# Mutating an antibody Fv against a Clostridium plasmid stabilization protein

The target was a plasmid stabilization protein from an unclassified Clostridium, possibly a single domain of it.

Target sequence: MAKNKYTIKYTETFVNQFNNILKYFIYKLQNKIAAENLYEEVIKEIEKRSEYPESFEKYNSKKKRKNTYYRIYVKNYTIFYTIKDNAMEVRRILSSRRNFDKLI

Starting Fv, numbered sequentially along each chain: VH: QVQLKQSGPGLVQPSQSLSITCTVSGFSLTRYNVHWVRQSPGKGLEWLGVINSDDLIFYNTPFTSRLSINKDNSKSQVFFKMNSLQSNDTAIYYCARRGLLPVSGLDYWGQGTLVTVSA VL: DILLTQSPVILSVSPGERVSFSCRASQSVSKRLHWYQQRTNGSPRLLIKYATTLADGIPSRFSGSGSGTDFTLSINSVESEDIADYYCQQASLTSMTFGAGTKLELK

Predicted structure:
């Protein structure tokens, strides 16, 4: 299959959430290796998904949403993205145990 | 447009202190980390430290005892101070912005401040 | 600390030639490897981020490849404005290190 055509964009909310998760590993848990591994897995899975972002299961929210959300699972985290105008916009990264309808 | 403009002295006497102000425009210090890097003939490019958007500060280990980084978010200024300079501290000192994602590259650099420590 | 070894120290080329720059890390850095260009009297400029992605505004004649410990920066047809020093850099979440650089010069 050809290389993906989708531009990856990151929202400020995603960046802040991701940074906070990584800071928790580095400073509270004092585990830089786990933080680096999580970072690499998240970026790798986002890049991989950008090849065929529309081919994956949609997040079926109970609330009405302006845009369709898709999910990527990485370790204990769920990454939410939307697709618009050949762009994959990565919007949230949350613990998979959270109530996503309230948080996204 | 994103810019980082540096001030500070050119010539420093041995054992004195170096102070450089990095004034940023086109972005907020509450969103981006600012790093300090120096470049010398002997050691090339050498990372010195960072002040994060959330005010957390890290220094490269050899510099921890003599380096101080601070900032004023409202003035868009980052302050670099290094004490007890010796001749091997002669270098060009840069401030640089890191991209938003963790472990991003340094996407915008100041013009550099040449610091010469007299022998 | 992660050491980055760049080779060769100097590359001599004529315009239009293809060139490659090598950067080897002392341990795996995955794709956390960035490349910079520095022209005479200039500040470093980000060229390639995350081993393979062109930074904004960088011409497509530049490309990057590699993962883990072995990385390559390539220019498929050198232009006179490409005469500069080239540096690789690895980043951890709290620190970073740079290679010693490769000088690209005219024959």
């Amino acid at each position: 299959m050809a290389k993906n055509k989708y531009t990856i964009k990151y929202t400020e909310t995603f960046v802040n959430q991701f940074n906070n998760i990584l800071k928790y590993f580095i400073y509270k848990l004092q585990n830089k290796i786990a933080a680096e591994n999580l970072y690499e897995e998240v970026i790798k899975e986002i890049e991989k998904r950008s090849e065929y972002p529309e081919s994956f299961e949609k997040y079926n929210s109970k609330k009405k949403r302006k845009n369709t959300y898709y999910r990527i699972y990485v370790k204990n985290y769920t990454i939410f993205y939307t697709i618009k105008d050949n762009a994959m916009e990565v919007r949230r990264i949350l613990s998979s145990r959270r109530n996503f309808d309230k948080l996204i | 447009q994103v810019q980082l403009k540096q001030s500070g002295p050119g010539l420093v006497q041995p054992s004195q202190s170096l102070s450089i102000t990095c004034t940023v425009s086109g972005f907020s210090l509450t969103r981006y980390n600012v790093h300090w890097v120096r470049q010398s003939p002997g050691k090339g490019l050498e990372w010195l430290g960072v002040i994060n958007s959330d005010d957390l500060i890290f220094y490269n280990t050899p510099f921890t005892s003599r380096l101080s980084i601070n900032k004023d978010n409202s003035k868009s200024q980052v302050f670099f101070k290094m004490n007890s300079l010796q001749s091997n501290d002669t270098a060009i000192y840069y401030c640089a912005r890191r991209g938003l994602l963790p472990v991003s590259g340094l996407d915008y650099w100041g013009q550099g401040t040449l610091v010469t420590v007299s022998a | 600390d992660i050491l980055l070894t760049q080779s060769p120290v100097i590359l001599s080329v004529s315009p239009g030639e293809r060139v490659s720059f090598s950067c080897r890390a002392s341990q795996s850095v995955s794709k956390r490897l960035h490349w910079y260009q520095q022209r005479t009297n200039g500040s470093p400029r980000l060229l390639i981020k995350y081993a393979t992605t062109l930074a904004d505004g960088i011409p497509s004649r530049f490309s990057g490849s590699g993962s883990g410990t072995d990385f390559t920066l390539s220019i498929n047809s050198v232009e006179s404005e490409d005469i500069a020093d080239y540096y690789c850099q690895q980043a951890s979440l709290t620190s970073m290190t740079f290679g010693a650089g490769t000088k690209l010069e005219l024959k």

All structures and changes in binding described here were predicted by computation, and none was measured.

## Design 1: heavy-chain R31Y

The prediction for heavy-chain R31Y was probably no real difference in affinity. Arg31, in CDR-H1, had formed a salt bridge with target Glu12, whereas the tyrosine could not be placed reliably. The starting Fv remained the working design.

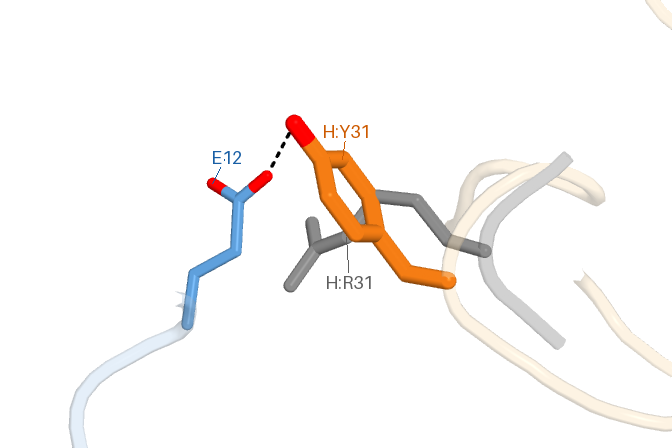
Heavy-chain R31Y near target Glu12, with the old side chain gray, the new one orange and target residues blue. These views use one predicted model apiece and draw its polar contacts as dashes; only those that persist from model to model count as bonds in the text.

## Design 2: heavy-chain R31L

Against the target, heavy-chain R31L made for an essentially unchanged binder in the model. Leucine packed against target Glu12 in place of the salt bridge, and heavy-chain Leu56 lost contact with target Tyr27. The charge at position 31 seemed dispensable, but the mutation was not kept.

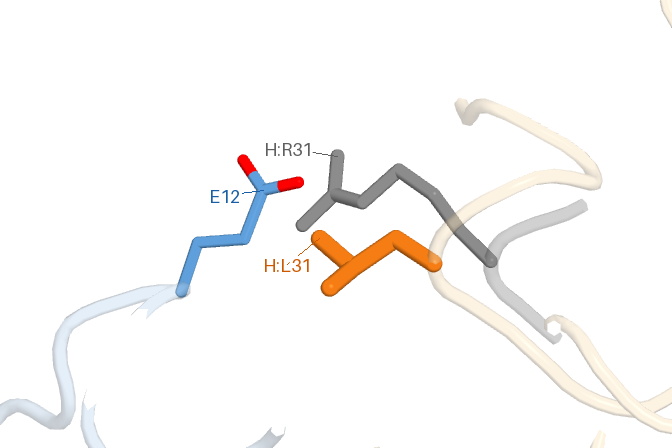
Heavy-chain R31L beside target Glu12.

## Design 3: heavy-chain L100Y, light-chain R32S

Modeled together, heavy-chain L100Y and light-chain R32S appeared to impair binding and were dropped. Leu100, in CDR-H3, had only grazed target Val15 and Asn19. Arg32, in CDR-L1, had packed against target Tyr39 and Glu40 and paired with the latter's charge. Neither replacement had a dependable pose. Losing the salt bridge was a plausible cause, though not an isolated one.

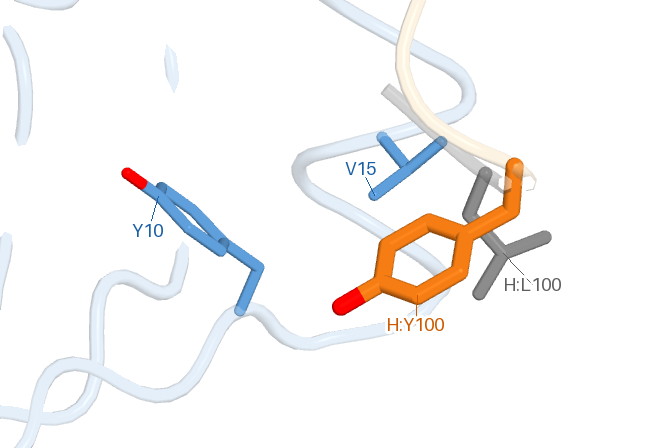
Heavy-chain L100Y with target Tyr10 and Val15.

## Design 4: heavy-chain L56W and P102T, light-chain S92T

Heavy-chain L56W and P102T with light-chain S92T read as no real change in predicted affinity. In CDR-H2, Trp56 extended leucine's contact with target Tyr27 to Leu22, Lys23 and Ile26. In CDR-H3, Thr102 still packed on target Tyr39 but lost proline's backbone hydrogen bond to it and its contacts with Asn19 and Leu22. In CDR-L3, Thr92 hydrogen-bonded to target Glu36, which serine had hardly reached. The pose shifted, gains and losses may have canceled, and nothing was kept.

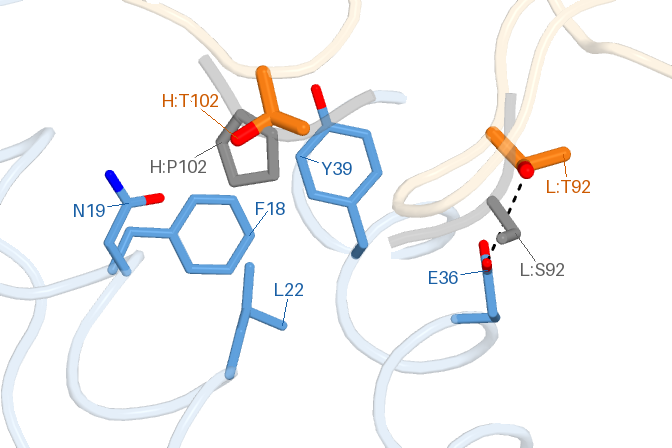
Heavy-chain P102T and light-chain S92T with target Phe18, Asn19, Leu22, Glu36 and Tyr39.

## Design 5: heavy-chain L100R and V103T

Heavy-chain L100R and V103T gave a binder predicted to be about as strong as before. Unlike leucine, Arg100 formed a salt bridge with target Glu12. Thr103 retained valine's packing on target Tyr39 and added a hydrogen bond. New polar contacts must repay the cost of shedding water, which may explain the tie. The working design stood.

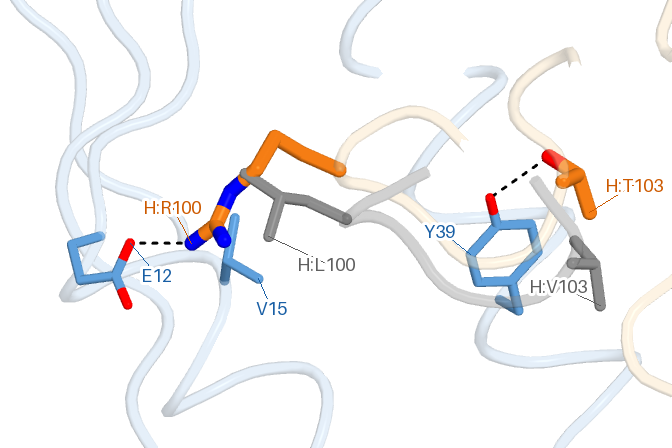
Heavy-chain L100R and V103T with target Glu12, Val15 and Tyr39.

## Design 6: light-chain L93K

In the model, light-chain L93K weakened binding and was discarded. Leu93, in CDR-L3, had rested on target Ile26, Ala35 and Glu36, while lysine's placement was uncertain. This largely nonpolar patch probably suited a charged side chain poorly, despite the nearby glutamate.

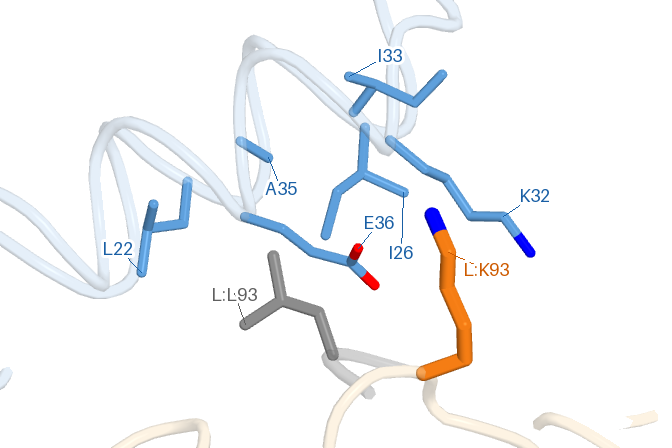
Light-chain L93K laid onto the earlier design's pose, with target Leu22, Ile26, Lys32, Ile33, Ala35 and Glu36.

## Design 7: heavy-chain L56I and L101Y

The computed reading on heavy-chain L56I and L101Y was little difference in affinity. Ile56 met target Tyr27 as leucine had. Tyr101, in CDR-H3, preserved packing on target Tyr10, hydrogen-bonded to its backbone and reached Val15, but heavy-chain Pro102 lost its hydrogen bond to target Tyr39. The larger ring seemed tolerated, though neither mutation was adopted.

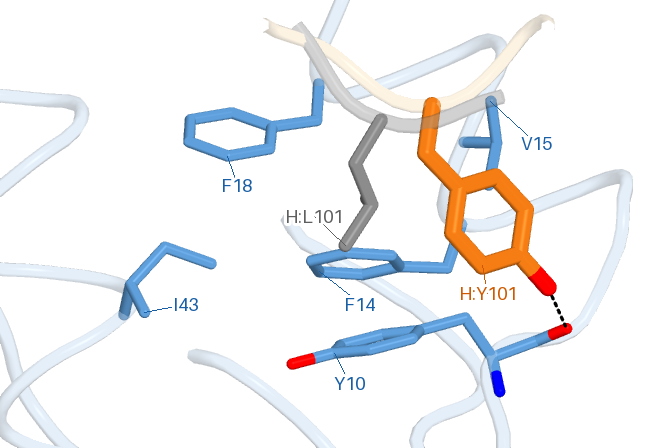
Heavy-chain L101Y with target Tyr10, Phe14, Val15, Phe18 and Ile43.

## Design 8: heavy-chain R31H and P102L

Heavy-chain R31H and P102L made for a comparable binder by prediction and were not retained. His31 gave up the salt bridge to target Glu12 and found no lasting partner. Leu102 held proline's contacts with target Asn19 and Leu22 but not Tyr39. Both positions appeared to allow some variety.

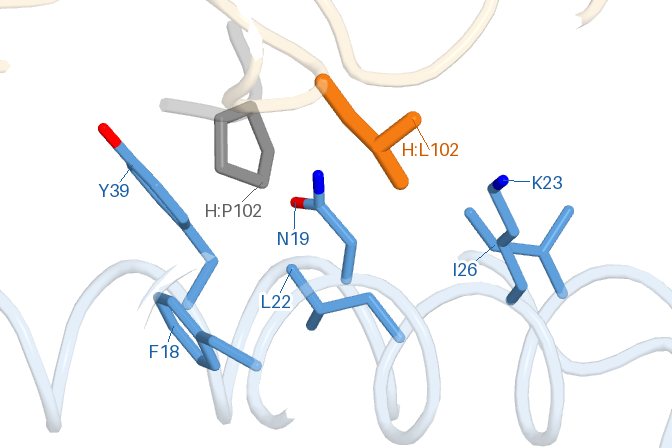
Heavy-chain P102L with target Phe18, Asn19, Leu22, Lys23, Ile26 and Tyr39.

## Design 9: heavy-chain L101V

When modeled, heavy-chain L101V appeared to impair binding, so leucine stayed. Leu101 had packed on target Tyr10, and valine had no reliable pose. Since tyrosine had been tolerated, the shorter side chain may have lacked the necessary reach.

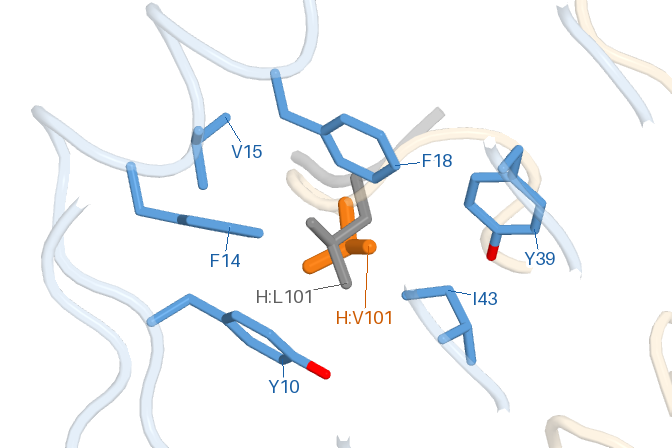
Heavy-chain L101V with target Tyr10, Phe14, Val15, Phe18, Tyr39 and Ile43.

## Design 10: heavy-chain L56Y, F58Q and L100R

The prediction for heavy-chain L56Y, F58Q and L100R was a gain in affinity. Tyr56 took over leucine's packing on target Tyr27, while Gln58 only brushed the ring that phenylalanine had packed against. Arg100 lay loosely along target Glu12, Val15, Asn16 and Asn19. These contacts did not explain the gain, and no single mutation could be credited. All three entered the working design.

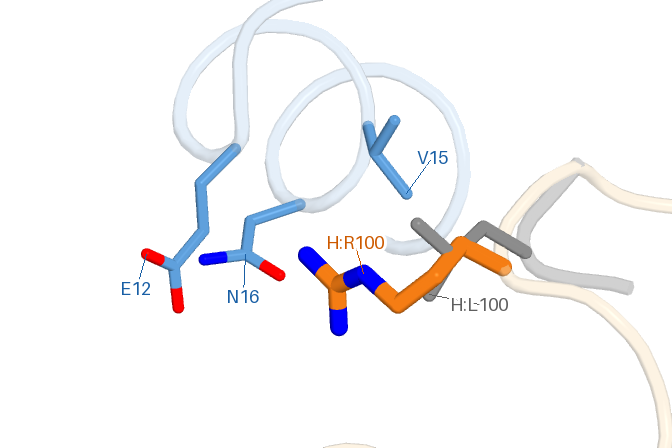
Heavy-chain L100R with target Glu12, Val15 and Asn16.

## Design 11: heavy-chain I57T and R98Q

Against the target, heavy-chain I57T and R98Q made for a better predicted binder, and both were carried forward. Neither position, in CDR-H2 and CDR-H3 respectively, touched the target steadily before or after. However, heavy-chain Arg100 gained hydrogen bonds to target Asn16 and, through backbone, Asn19, and heavy-chain Asp54 packed against target Lys23. Heavy-chain Pro102 lost its hydrogen bond to target Tyr39. The benefit was probably indirect, perhaps through loop shape.

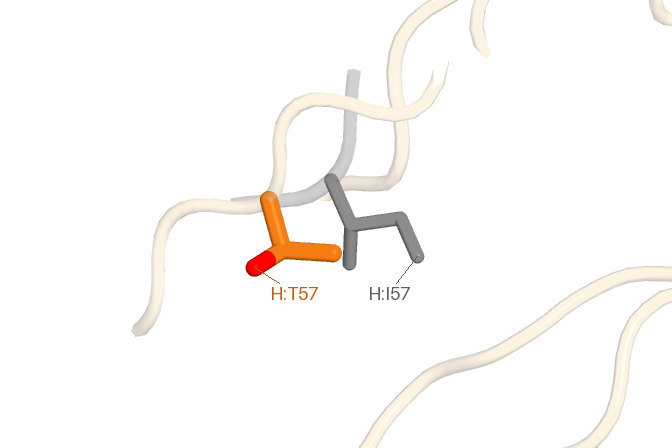
Heavy-chain I57T, with no target residue close enough to be drawn.

## Design 12: heavy-chain N52D

Modeled alone, heavy-chain N52D appeared to enhance binding greatly and joined the working design. Asn52, in CDR-H2, had only skimmed target Tyr27, whereas aspartate formed a salt bridge with target Lys23. The two side chains are nearly the same size, so the added charge was the likely cause. Heavy-chain Asp54 stopped packing on that lysine, but heavy-chain Tyr56 hydrogen-bonded to target Lys28, heavy-chain Gln58 settled onto target Tyr27, and light-chain Ser92 hydrogen-bonded to target Glu36.

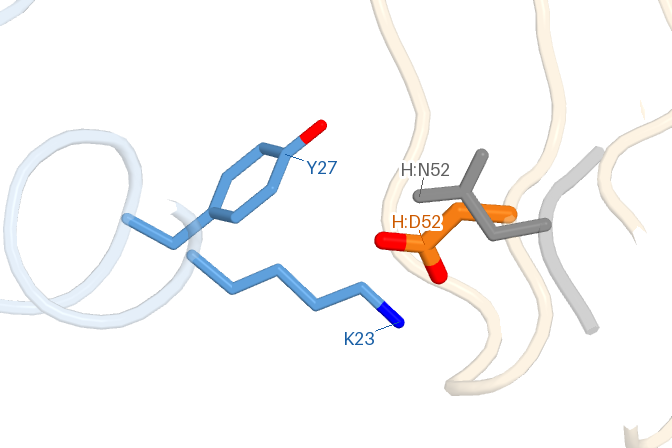
Heavy-chain N52D with target Lys23 and Tyr27.

## Design 13: heavy-chain D52N, Q58L and L101G

Heavy-chain D52N, Q58L and L101G read as a large loss in predicted affinity and were rejected. Asn52 surrendered the salt bridge to target Lys23, Leu58 packed on target Tyr27 as glutamine had, and Gly101 lost contact with target Tyr10. The earlier single mutations pointed to positions 52 and 101, although their shares could not be separated.

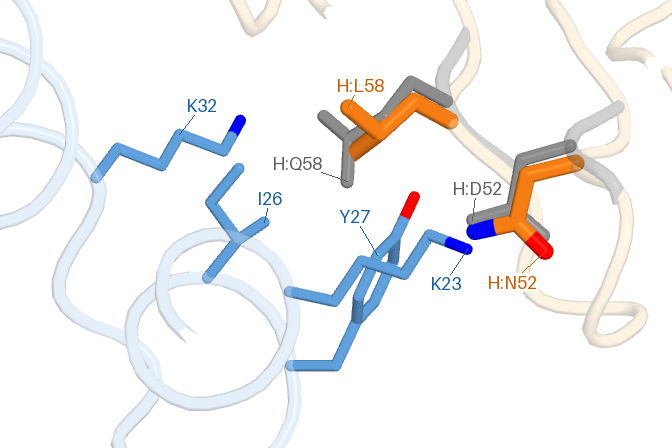
Heavy-chain Q58L and D52N with target Lys23, Ile26, Tyr27 and Lys32.

## Design 14: heavy-chain R31Y, light-chain S30N

Heavy-chain R31Y with light-chain S30N made for an unchanged binder in the prediction, and neither was kept. Tyr31 scarcely reached target Glu12, which lost its salt bridges to heavy-chain positions 31 and 100. In CDR-L1, Asn30 preserved serine's hydrogen bond to target Glu40 and added packing. Charge pairing with target Glu12 again looked optional.

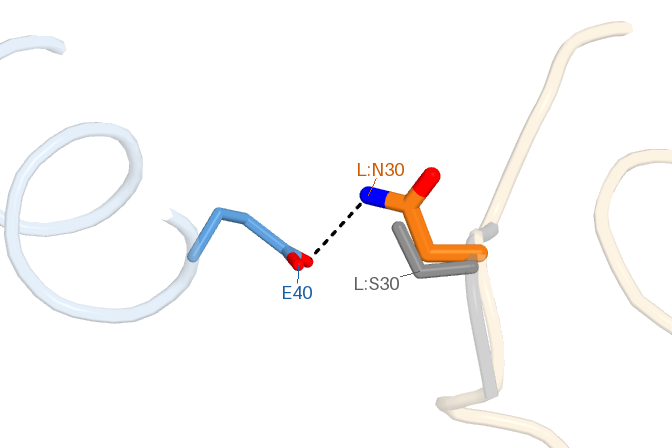
Light-chain S30N beside target Glu40.

## Design 15: heavy-chain D52E

In the model, heavy-chain D52E impaired binding, so aspartate stayed. Glutamate packed against and hydrogen-bonded to target Tyr27 instead of pairing with Lys23. Negative charge alone was apparently insufficient, as the extra methylene probably carried the carboxylate out of position.

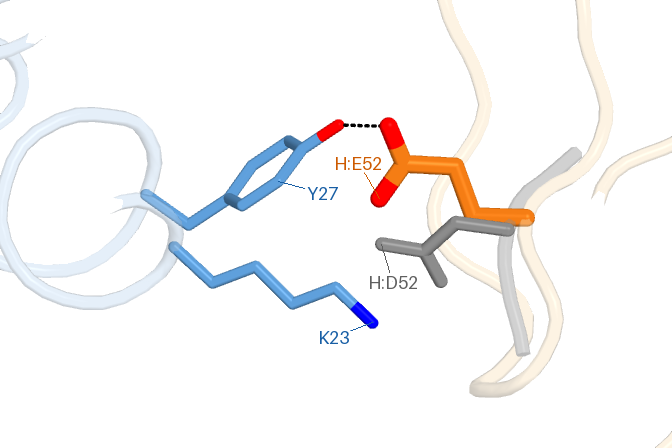
Heavy-chain D52E with target Lys23 and Tyr27.

## Design 16: heavy-chain Y56F, light-chain R32I

The computed reading on heavy-chain Y56F and light-chain R32I was a loss in affinity, and both were dropped. Phe56 still packed on target Tyr27 but lacked the hydroxyl that had bonded to Lys28. Ile32 still packed on target Tyr39 but could not form the salt bridge to Glu40, which also lost its hydrogen bond with light-chain Ser30. Either mutation could have been responsible.

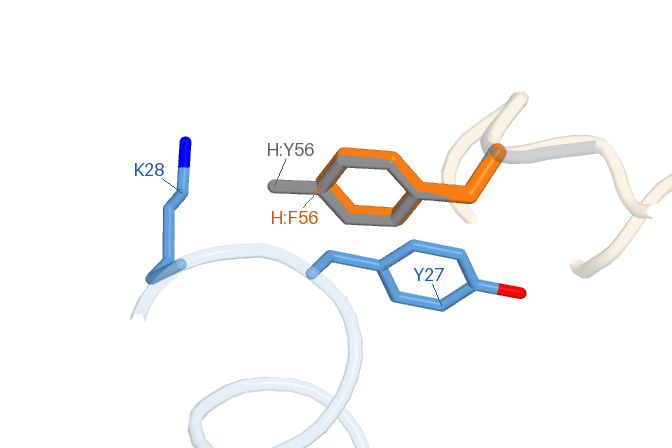
Heavy-chain Y56F with target Tyr27 and Lys28.

## The resulting Fv

Design 12 was the best overall, with a confidently modeled interface and far stronger predicted binding than the start. It carried heavy-chain N52D, L56Y, I57T, F58Q, R98Q and L100R.

Final sequence: VH: QVQLKQSGPGLVQPSQSLSITCTVSGFSLTRYNVHWVRQSPGKGLEWLGVIDSDDYTQYNTPFTSRLSINKDNSKSQVFFKMNSLQSNDTAIYYCARQGRLPVSGLDYWGQGTLVTVSA VL: DILLTQSPVILSVSPGERVSFSCRASQSVSKRLHWYQQRTNGSPRLLIKYATTLADGIPSRFSGSGSGTDFTLSINSVESEDIADYYCQQASLTSMTFGAGTKLELK

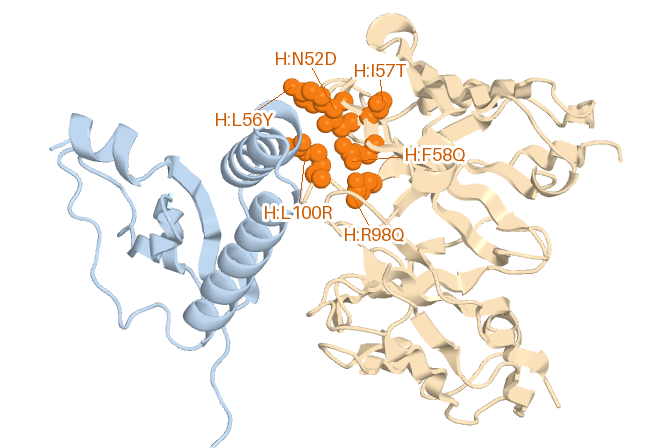
The whole final complex, with the target pale blue, the binder pale orange and side chains that differ from the start as orange spheres.

## What this target wanted from a binder

Most clearly, the predictions favored aspartate at heavy-chain 52, joining heavy-chain Asp54 against target Lys23. They also favored leucine at light-chain 93 on the patch around target Ile26, and a side chain of at least leucine's size at heavy-chain 101 against target Tyr10.

Support was less direct for light-chain Arg32 facing target Glu40 and for heavy-chain Tyr56, Thr57, Gln58, Gln98 and Arg100, because these were only changed in combination. Heavy-chain 31 accepted varied side chains without predicted benefit.

The changes to avoid, according to the predictions, were neutralizing or lengthening heavy-chain Asp52, shrinking heavy-chain Leu101, placing lysine at light-chain 93 and, more tentatively, removing the charge of light-chain Arg32.